# Side-chain swaps in a minibinder for a Leishmania dehydratase

The target was the probable methylthioribulose-1-phosphate dehydratase of Leishmania infantum.

Target sequence: MSDIFPESHPEHPLNLIPELCRKFYDLGWATGTGGGISIKMGENYYIAPSGVQKERIMPNEIFVLNASQDVVEEPRTEKQLKISECTPLFFNAYRLRGAGACLHTHSANCVLISLLCDREFRISHIEMIKGIINNETKKALGFRDTLVVPIIENTDFEKDLTASMAECMVRYPESCAVLVRRHGMYVWSDTWQKAKGAVECIDYLMGLAIRMRTLGLEWEPKGAK

Starting binder sequence: SLNFDFSGNDLTEKDIELFQKVADRLAKRYKDDKEELFEQLIRAKKSFGKKISDEEIKKQIDQ

The predicted pose of the binder on its target:
């Protein structure tokens, strides 16, 4: 359930999206104008502009859309801005999951994991897994559960990626995330807090998995104790 | 390929197209395993809530 805030409140998406974009930039998830954040509040869908330095986005540079993806409020700036090209992908999460937020990271861990795995990234028996929610049951994963993040192929055109993400989401109703091979990851949840927690936990697990592979350690222990 | 009847369902044309595309891919992958195809289609329909019935899935697999 998403709360409704006045525009002056720090958690209003006009203020929150710039803050989160700066955090993503500091983590290396939004460098080079990559990555993105969308948050829903009430009947409004808030989306950052495309092709901008994510760490410099201001509240007056955010687009407001309705459920049909129509821009209902242009940015309150003289700049000639264009909406994020990730918009259709964010709306997959809104339409197919009733999400409150969808986050897109270009973390290098996504690229490496997508090269180490075929169709799915799978890991279990790591405490951080408990920070991720099974989207079907709405319950946190347990220590012994297997996190499964499906991987789709990157595409030259956004419309093809949008379609393959939607197909993937339909095939994986329990997942809160999708990896895009050699590209990044989209993560969604009922609230921005849960989505942020999920992206942090999954990224931690991917970084750990890369190191574990280097050490010859299994991501899914057999006959686990 | 599977031929679902969505008349009377509250599904958009876009949602119908999406589910049909996924169903066609699943039917090809599991063409010799009707039990697994059923399970996979049941998983896939969950994204559309109760708008796609288990009975319609079963009907199309049995044809």
């Amino acid at each position: 359930m998403s709360d409704i805030f006045p525009e002056s409140h720090p958690e209003h998406p006009l203020n929150l999206i710039p803050e989160l974009c700066r955090k993503f930039y500091d983590l290396g998830w939004a460098t080079g104008t990559g990555g993105g954040i969308s948050i829903k509040m009430g009947e409004n869908y808030y989306i950052a502009p495309s092709g901008v330095q994510k760490e410099r986005i201001m509240p007056n540079e955010i687009f407001v859309l309705n459920a049909s993806q129509d821009v209902v409020e242009e940015p309150r700036t003289e700049k000639q801005l264009k909406i994020s090209e990730c918009t259709p992908l964010f709306f997959n999460a809104y339409r197919l999951r009733g999400a409150g937020a969808c986050l897109h990271t270009h973390s290098a861990n996504c690229v490496l994991i997508s090269l180490l795995c075929d169709r799915e990234f799978r890991i279990s028996h790591i405490e951080m897994i408990k920070g991720i929610i099974n989207n079907e049951t709405k319950k946190a994963l347990g220590f012994r559960d297997t996190l499964v993040v499906p991987i789709i192929e990157n595409t030259d055109f956004e419309k093809d990626l949008t379609a393959s993400m939607a197909e993937c989401m339909v095939r994986y109703p329990e997942s809160c995330a999708v990896l895009v091979r050699r590209h990044g990851m989209y993560v969604w949840s009922d609230t921005w807090q849960k989505a942020k927690g999920a992206v942090e936990c999954i990224d931690y697990l991917m970084g750990l998995a890369i190191r574990m592979r280097t050490l010859g350690l299994e991501w899914e222990p057999k006959g686990a104790k | 390929s599977l031929n679902f009847d969505f008349s009377g369902n509250d599904l958009t044309e876009k949602d119908i197209e999406l589910f049909q595309k996924v169903a066609d891919r699943l039917a090809k992958r599991y063409k010799d395993d009707k039990e697994e195809l059923f399970e996979q289609l049941i998983r896939a329909k969950k994204s559309f809530g109760k708008k796609i019935s288990d009975e319609e899935i079963k009907k199309q697999i049995d044809q």

All structures and outcomes here were predicted rather than measured, and real binding may differ.

## Variant 1

The binder swaps Lys14→Arg and Ala44→Phe were predicted to be tolerated, with no clear gain. Lys14 had faced the like charge of target Arg95; in a shifted pose, arginine instead formed a salt bridge with target Asp70, touched Gln69 and hydrogen-bonded to the Ser68 backbone. Phe44 rested on target Leu96 and Val170, where alanine had only grazed Val170. Binder Leu18, however, lost much of its packing, which may have offset these gains. The starting design remained the reference, the best design so far.

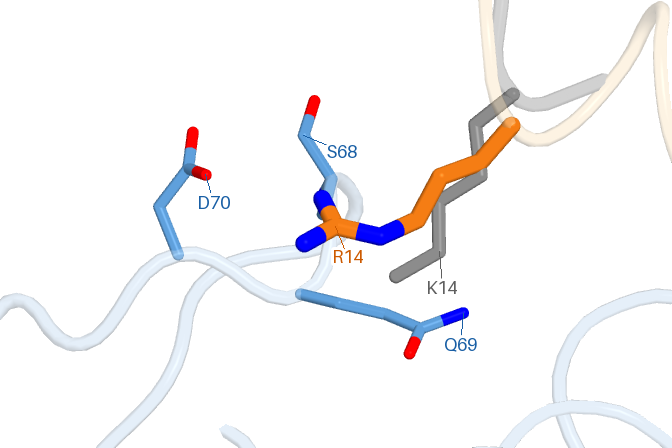
Lys14→Arg near target Ser68, Gln69 and Asp70, with the old side chain gray, the new one orange and target residues blue. The close-ups each come from a single predicted structure, whose polar contacts are dashed; the discussion ignores those that don't recur across predictions.

## Variant 2

With Lys14→Glu, Asp15→Trp, Leu18→Phe and Arg43→Tyr, predicted affinity was far lower. In the reference, binder Asp15 and Arg43 had formed salt bridges with target Arg95 and Glu174, respectively. Uncharged aromatic rings could not reproduce those pairs, but no reliable pose emerged and no single swap could be blamed.

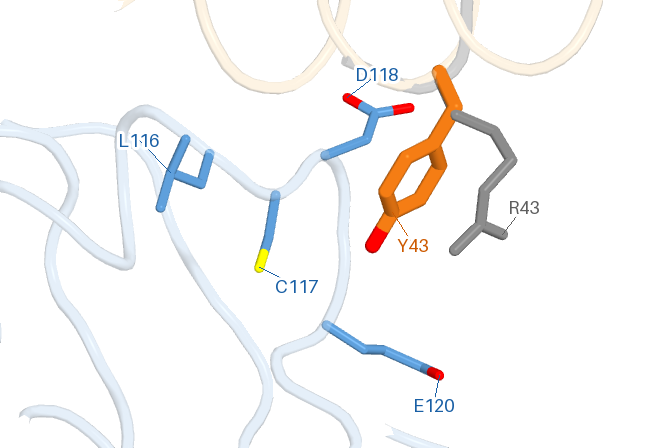
Arg43→Tyr, with target Leu116, Cys117, Asp118 and Glu120.

## Variant 3

The pair Leu18→Ile and Val22→Ile underperformed severely in silico. Both original side chains had lain against the target helix bearing Glu167 and Val170, whereas the variant's placement was uncertain. Since both swaps preserved hydrophobicity, side-chain shape probably mattered at one or both positions.

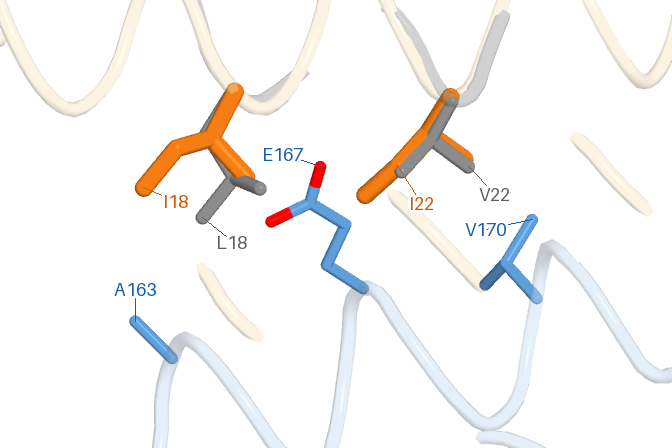
Leu18→Ile and Val22→Ile, with target Ala163, Glu167 and Val170.

## Variant 4

Val22→Arg alone was predicted to be highly damaging. Valine had nestled against target Glu167, Val170 and Arg171, and no dependable binding mode survived its replacement. A long, charged side chain apparently did not suit this close-packed site, despite the nearby glutamate.

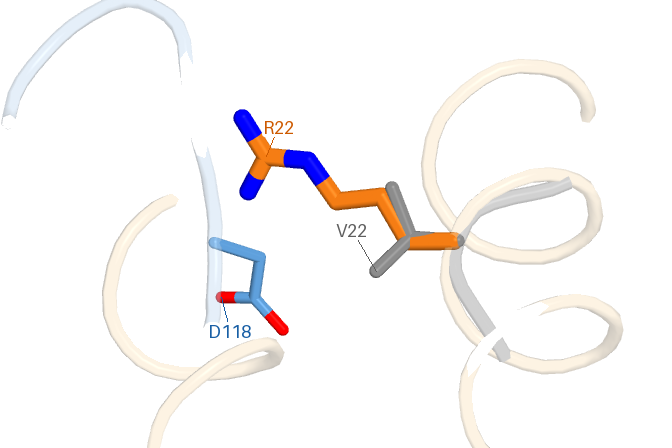
Val22→Arg, with target Asp118.

## Variant 5

Together, Val22→Met, Arg29→Tyr and Lys46→Trp were expected to hurt. They removed a possible repulsion between binder Arg29 and target Arg119, but also the compact valine and the salt bridge from binder Lys46 to target Glu136. The losses may have outweighed the relief, although the new contacts were too uncertain to interpret. The starting design was still the reference.

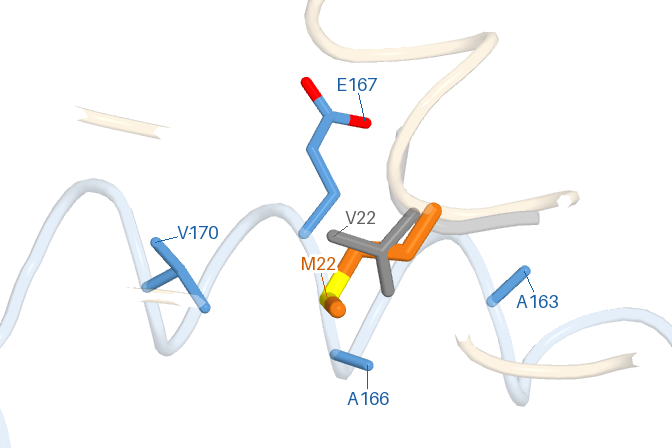
Val22→Met, with target Ala163, Ala166, Glu167 and Val170.

## Variant 6

The variant carrying Lys28→Ala, Phe38→Asn and Lys46→Arg far outperformed the reference in silico and replaced it. Arg46 preserved lysine's salt bridge with target Glu136 while giving up contact with Pro173, and binder Ser47 gained a hydrogen bond to the backbone of target Met169. Binder positions 28 and 38 made no lasting contact before or after. These modest differences did not explain so large a gain.

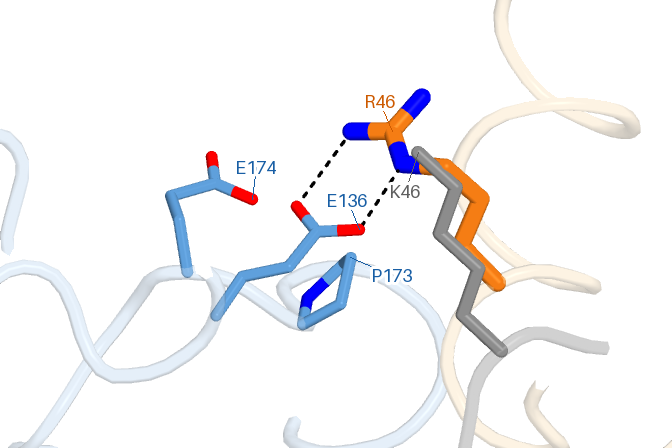
Lys46→Arg, with target Glu136, Pro173 and Glu174.

## Variant 7

Leu18→Met, Lys21→Asn and Arg43→Val sharply lowered predicted affinity and were not retained. Binder Lys21 had only brushed target Glu167, but Leu18 had been well packed, and Arg43 had lain along target Tyr172 and Pro173 while pairing with Glu174. Losing the leucine or arginine seemed the likelier cause, though there was no trustworthy pose to confirm it.

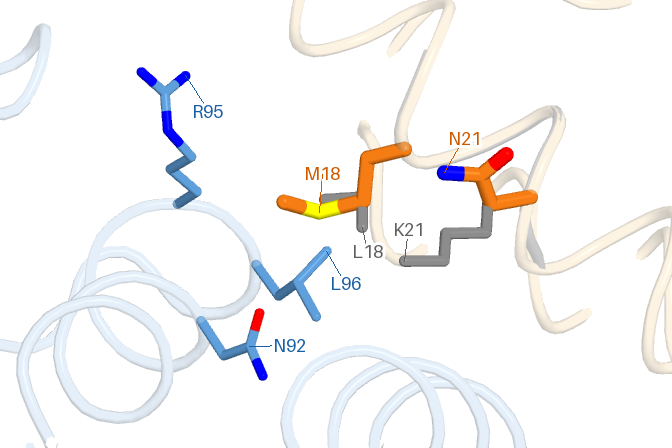
Leu18→Met and Lys21→Asn, with target Asn92, Arg95 and Leu96.

## Variant 8

Ser47→Asp alone was predicted to be advantageous and gave the new reference. Serine had hydrogen-bonded to target Arg97 and the backbone of Met169 and Val170; aspartate traded these bonds for a salt bridge with Arg97. The pose shifted, bringing binder Leu18 onto target Thr162 and Ala163 and separating binder Lys14 from target Arg95. Better charge matching with the two arginines plausibly contributed, as may the repacking.

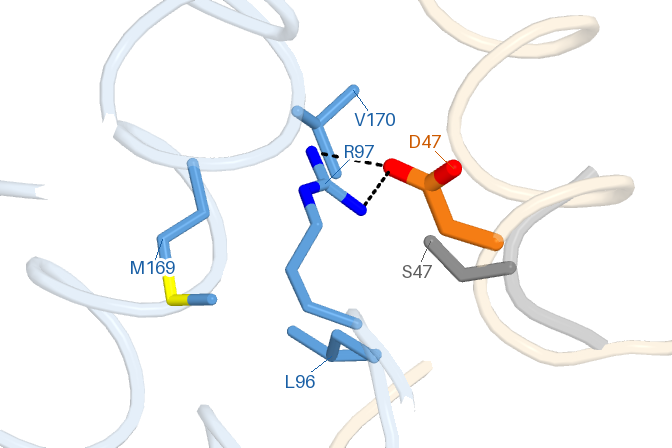
Ser47→Asp, with target Leu96, Arg97, Met169 and Val170.

## Variant 9

Combining Asp15→Glu, Arg25→Ser and Leu26→Asn was expected to hurt greatly, so the reference stood. Binder Asp15 had paired with target Arg95 and binder Arg25 with target Glu167, while Leu26 had covered target Glu167 and Arg171. The variant could not be placed with confidence. Glutamate kept the charge at position 15, so suspicion fell on the short polar replacements at 25 and 26, which lacked the original charge and hydrophobic surface.

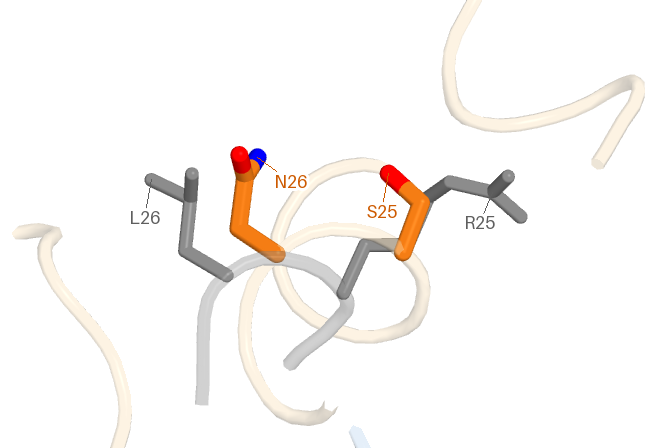
Arg25→Ser and Leu26→Asn, with no target residue near enough to be drawn.

## Variant 10

With Phe6→Tyr, Asp15→Glu, Lys21→Gln and Asp47→Met, predicted affinity was higher, and all four swaps entered the reference. Met47 exchanged the salt bridge for packing against target Arg97, Met169 and Val170, a surface likely to suit a flexible, nonpolar chain. The longer Glu15 kept the salt bridge with target Arg95 and also lay against it. Gln21 touched target Ala163 as lysine had, and position 6 stayed out of steady contact. The individual contributions could not be separated.

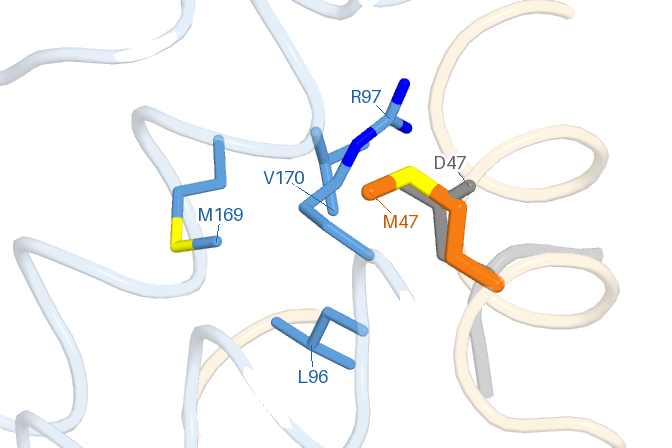
Asp47→Met, with target Leu96, Arg97, Met169 and Val170.

## Variant 11

Val22→His, Leu26→Arg and Arg29→Glu were predicted to be strongly damaging and were discarded. Binder Val22 and Leu26 had supplied nonpolar packing around target Glu167, with which binder Arg29 now formed a salt bridge. The new pose was unreliable, but polar replacements may have spoiled that packing, and Glu29 may have repelled target Glu167.

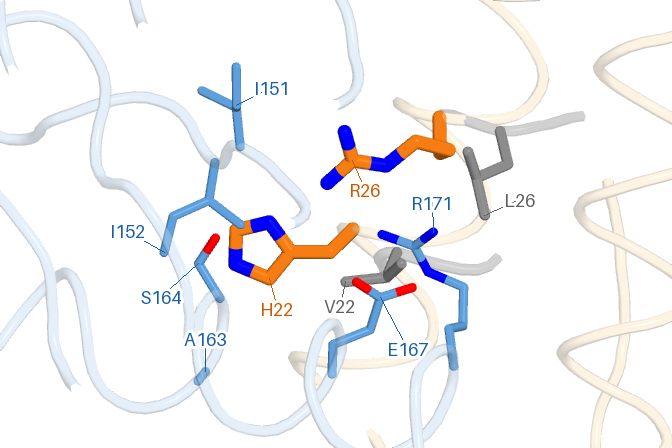
Val22→His and Leu26→Arg, with target residues including Ala163, Ser164, Glu167 and Arg171.

## Variant 12

The single swap Glu17→Arg underperformed heavily in silico and was dropped. No convincing pose remained, yet Glu17 had made no persistent contact in the reference, so the contacts offered no explanation. Reversing the charge might have disturbed the binder's own helix or its overall electrostatics.

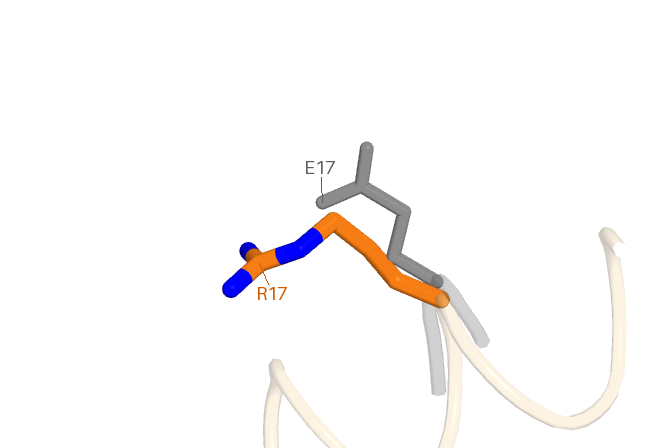
Glu17→Arg, with no target residue close enough to be shown.

## Variant 13

Gln40→Met, Met47→Ser and Gln63→Arg left predicted affinity about the same and the reference unchanged. Met40 leaned on target Arg171 as glutamine had, and position 63 remained without stable contact. Ser47 replaced methionine's packing with a hydrogen bond to target Arg97, suggesting that methionine was dispensable, at least alongside these other swaps.

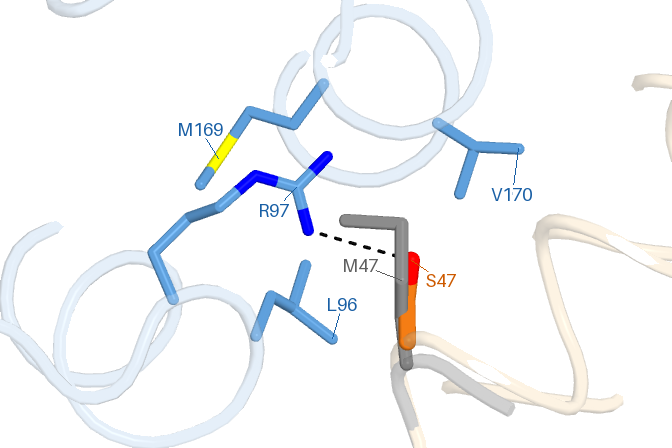
Met47→Ser, with target Leu96, Arg97, Met169 and Val170.

## Variant 14

The pair Gln40→Leu and Lys50→Ala was expected to help greatly and was carried forward. Glutamine had rested on target Arg171, whereas leucine reached Val170 as well, plausibly extending the hydrophobic contact. Binder position 50, in a loop, had no steady contact in either form, but an indirect contribution could not be excluded.

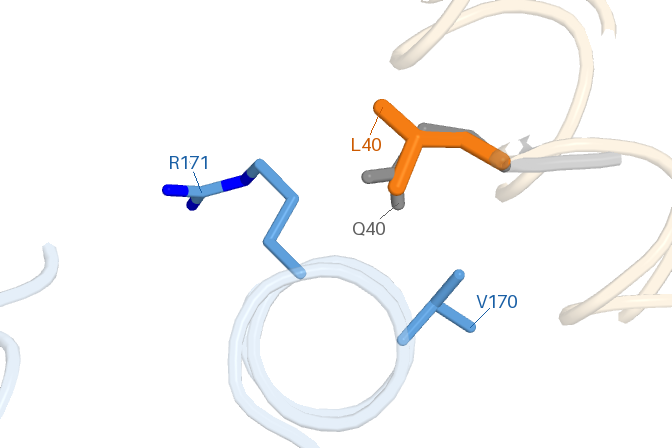
Gln40→Leu, with target Val170 and Arg171.

## The resulting design

Variant 14 was the best overall, far outperforming the starting design in silico with a confidently modelled interface.

Final binder sequence: SLNFDYSGNDLTEKEIELFQQVADRLAARYKDDKEELNELLIRAKRMFGAKISDEEIKKQIDQ

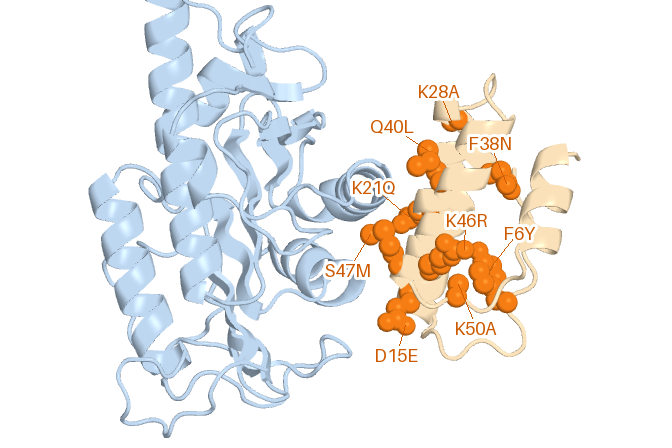
The final complex, with the target pale blue, the binder pale orange and side chains that differ from the start as orange spheres.

## What the predictions favored

The predictions favored two binder helices gripping the target helix from Thr162 to Arg171. On the first binder helix, aliphatic Leu18, Val22 and Leu26 provided packing, Arg25 and Arg29 paired with target Glu167, and an acidic residue at 15 paired with target Arg95.

On the second, nonpolar Leu40, Ala44, Met47 and Phe48 covered the patch around target Val170 and Leu96, while binder Arg43 hydrogen-bonded to the target backbone. Position 47 was adaptable, engaging target Arg97 through a hydrogen bond, a salt bridge or packing.

The clearest choices to avoid were arginine at binder positions 17 and 22, each predicted to be highly damaging alone. Every variant that replaced Leu18, Val22, Arg25, Leu26, Arg29 or Arg43 also underperformed, though mostly in combinations that obscured the cause. The predictions thus favored preserving the shape and charge of these side chains and seeking added contact beside them.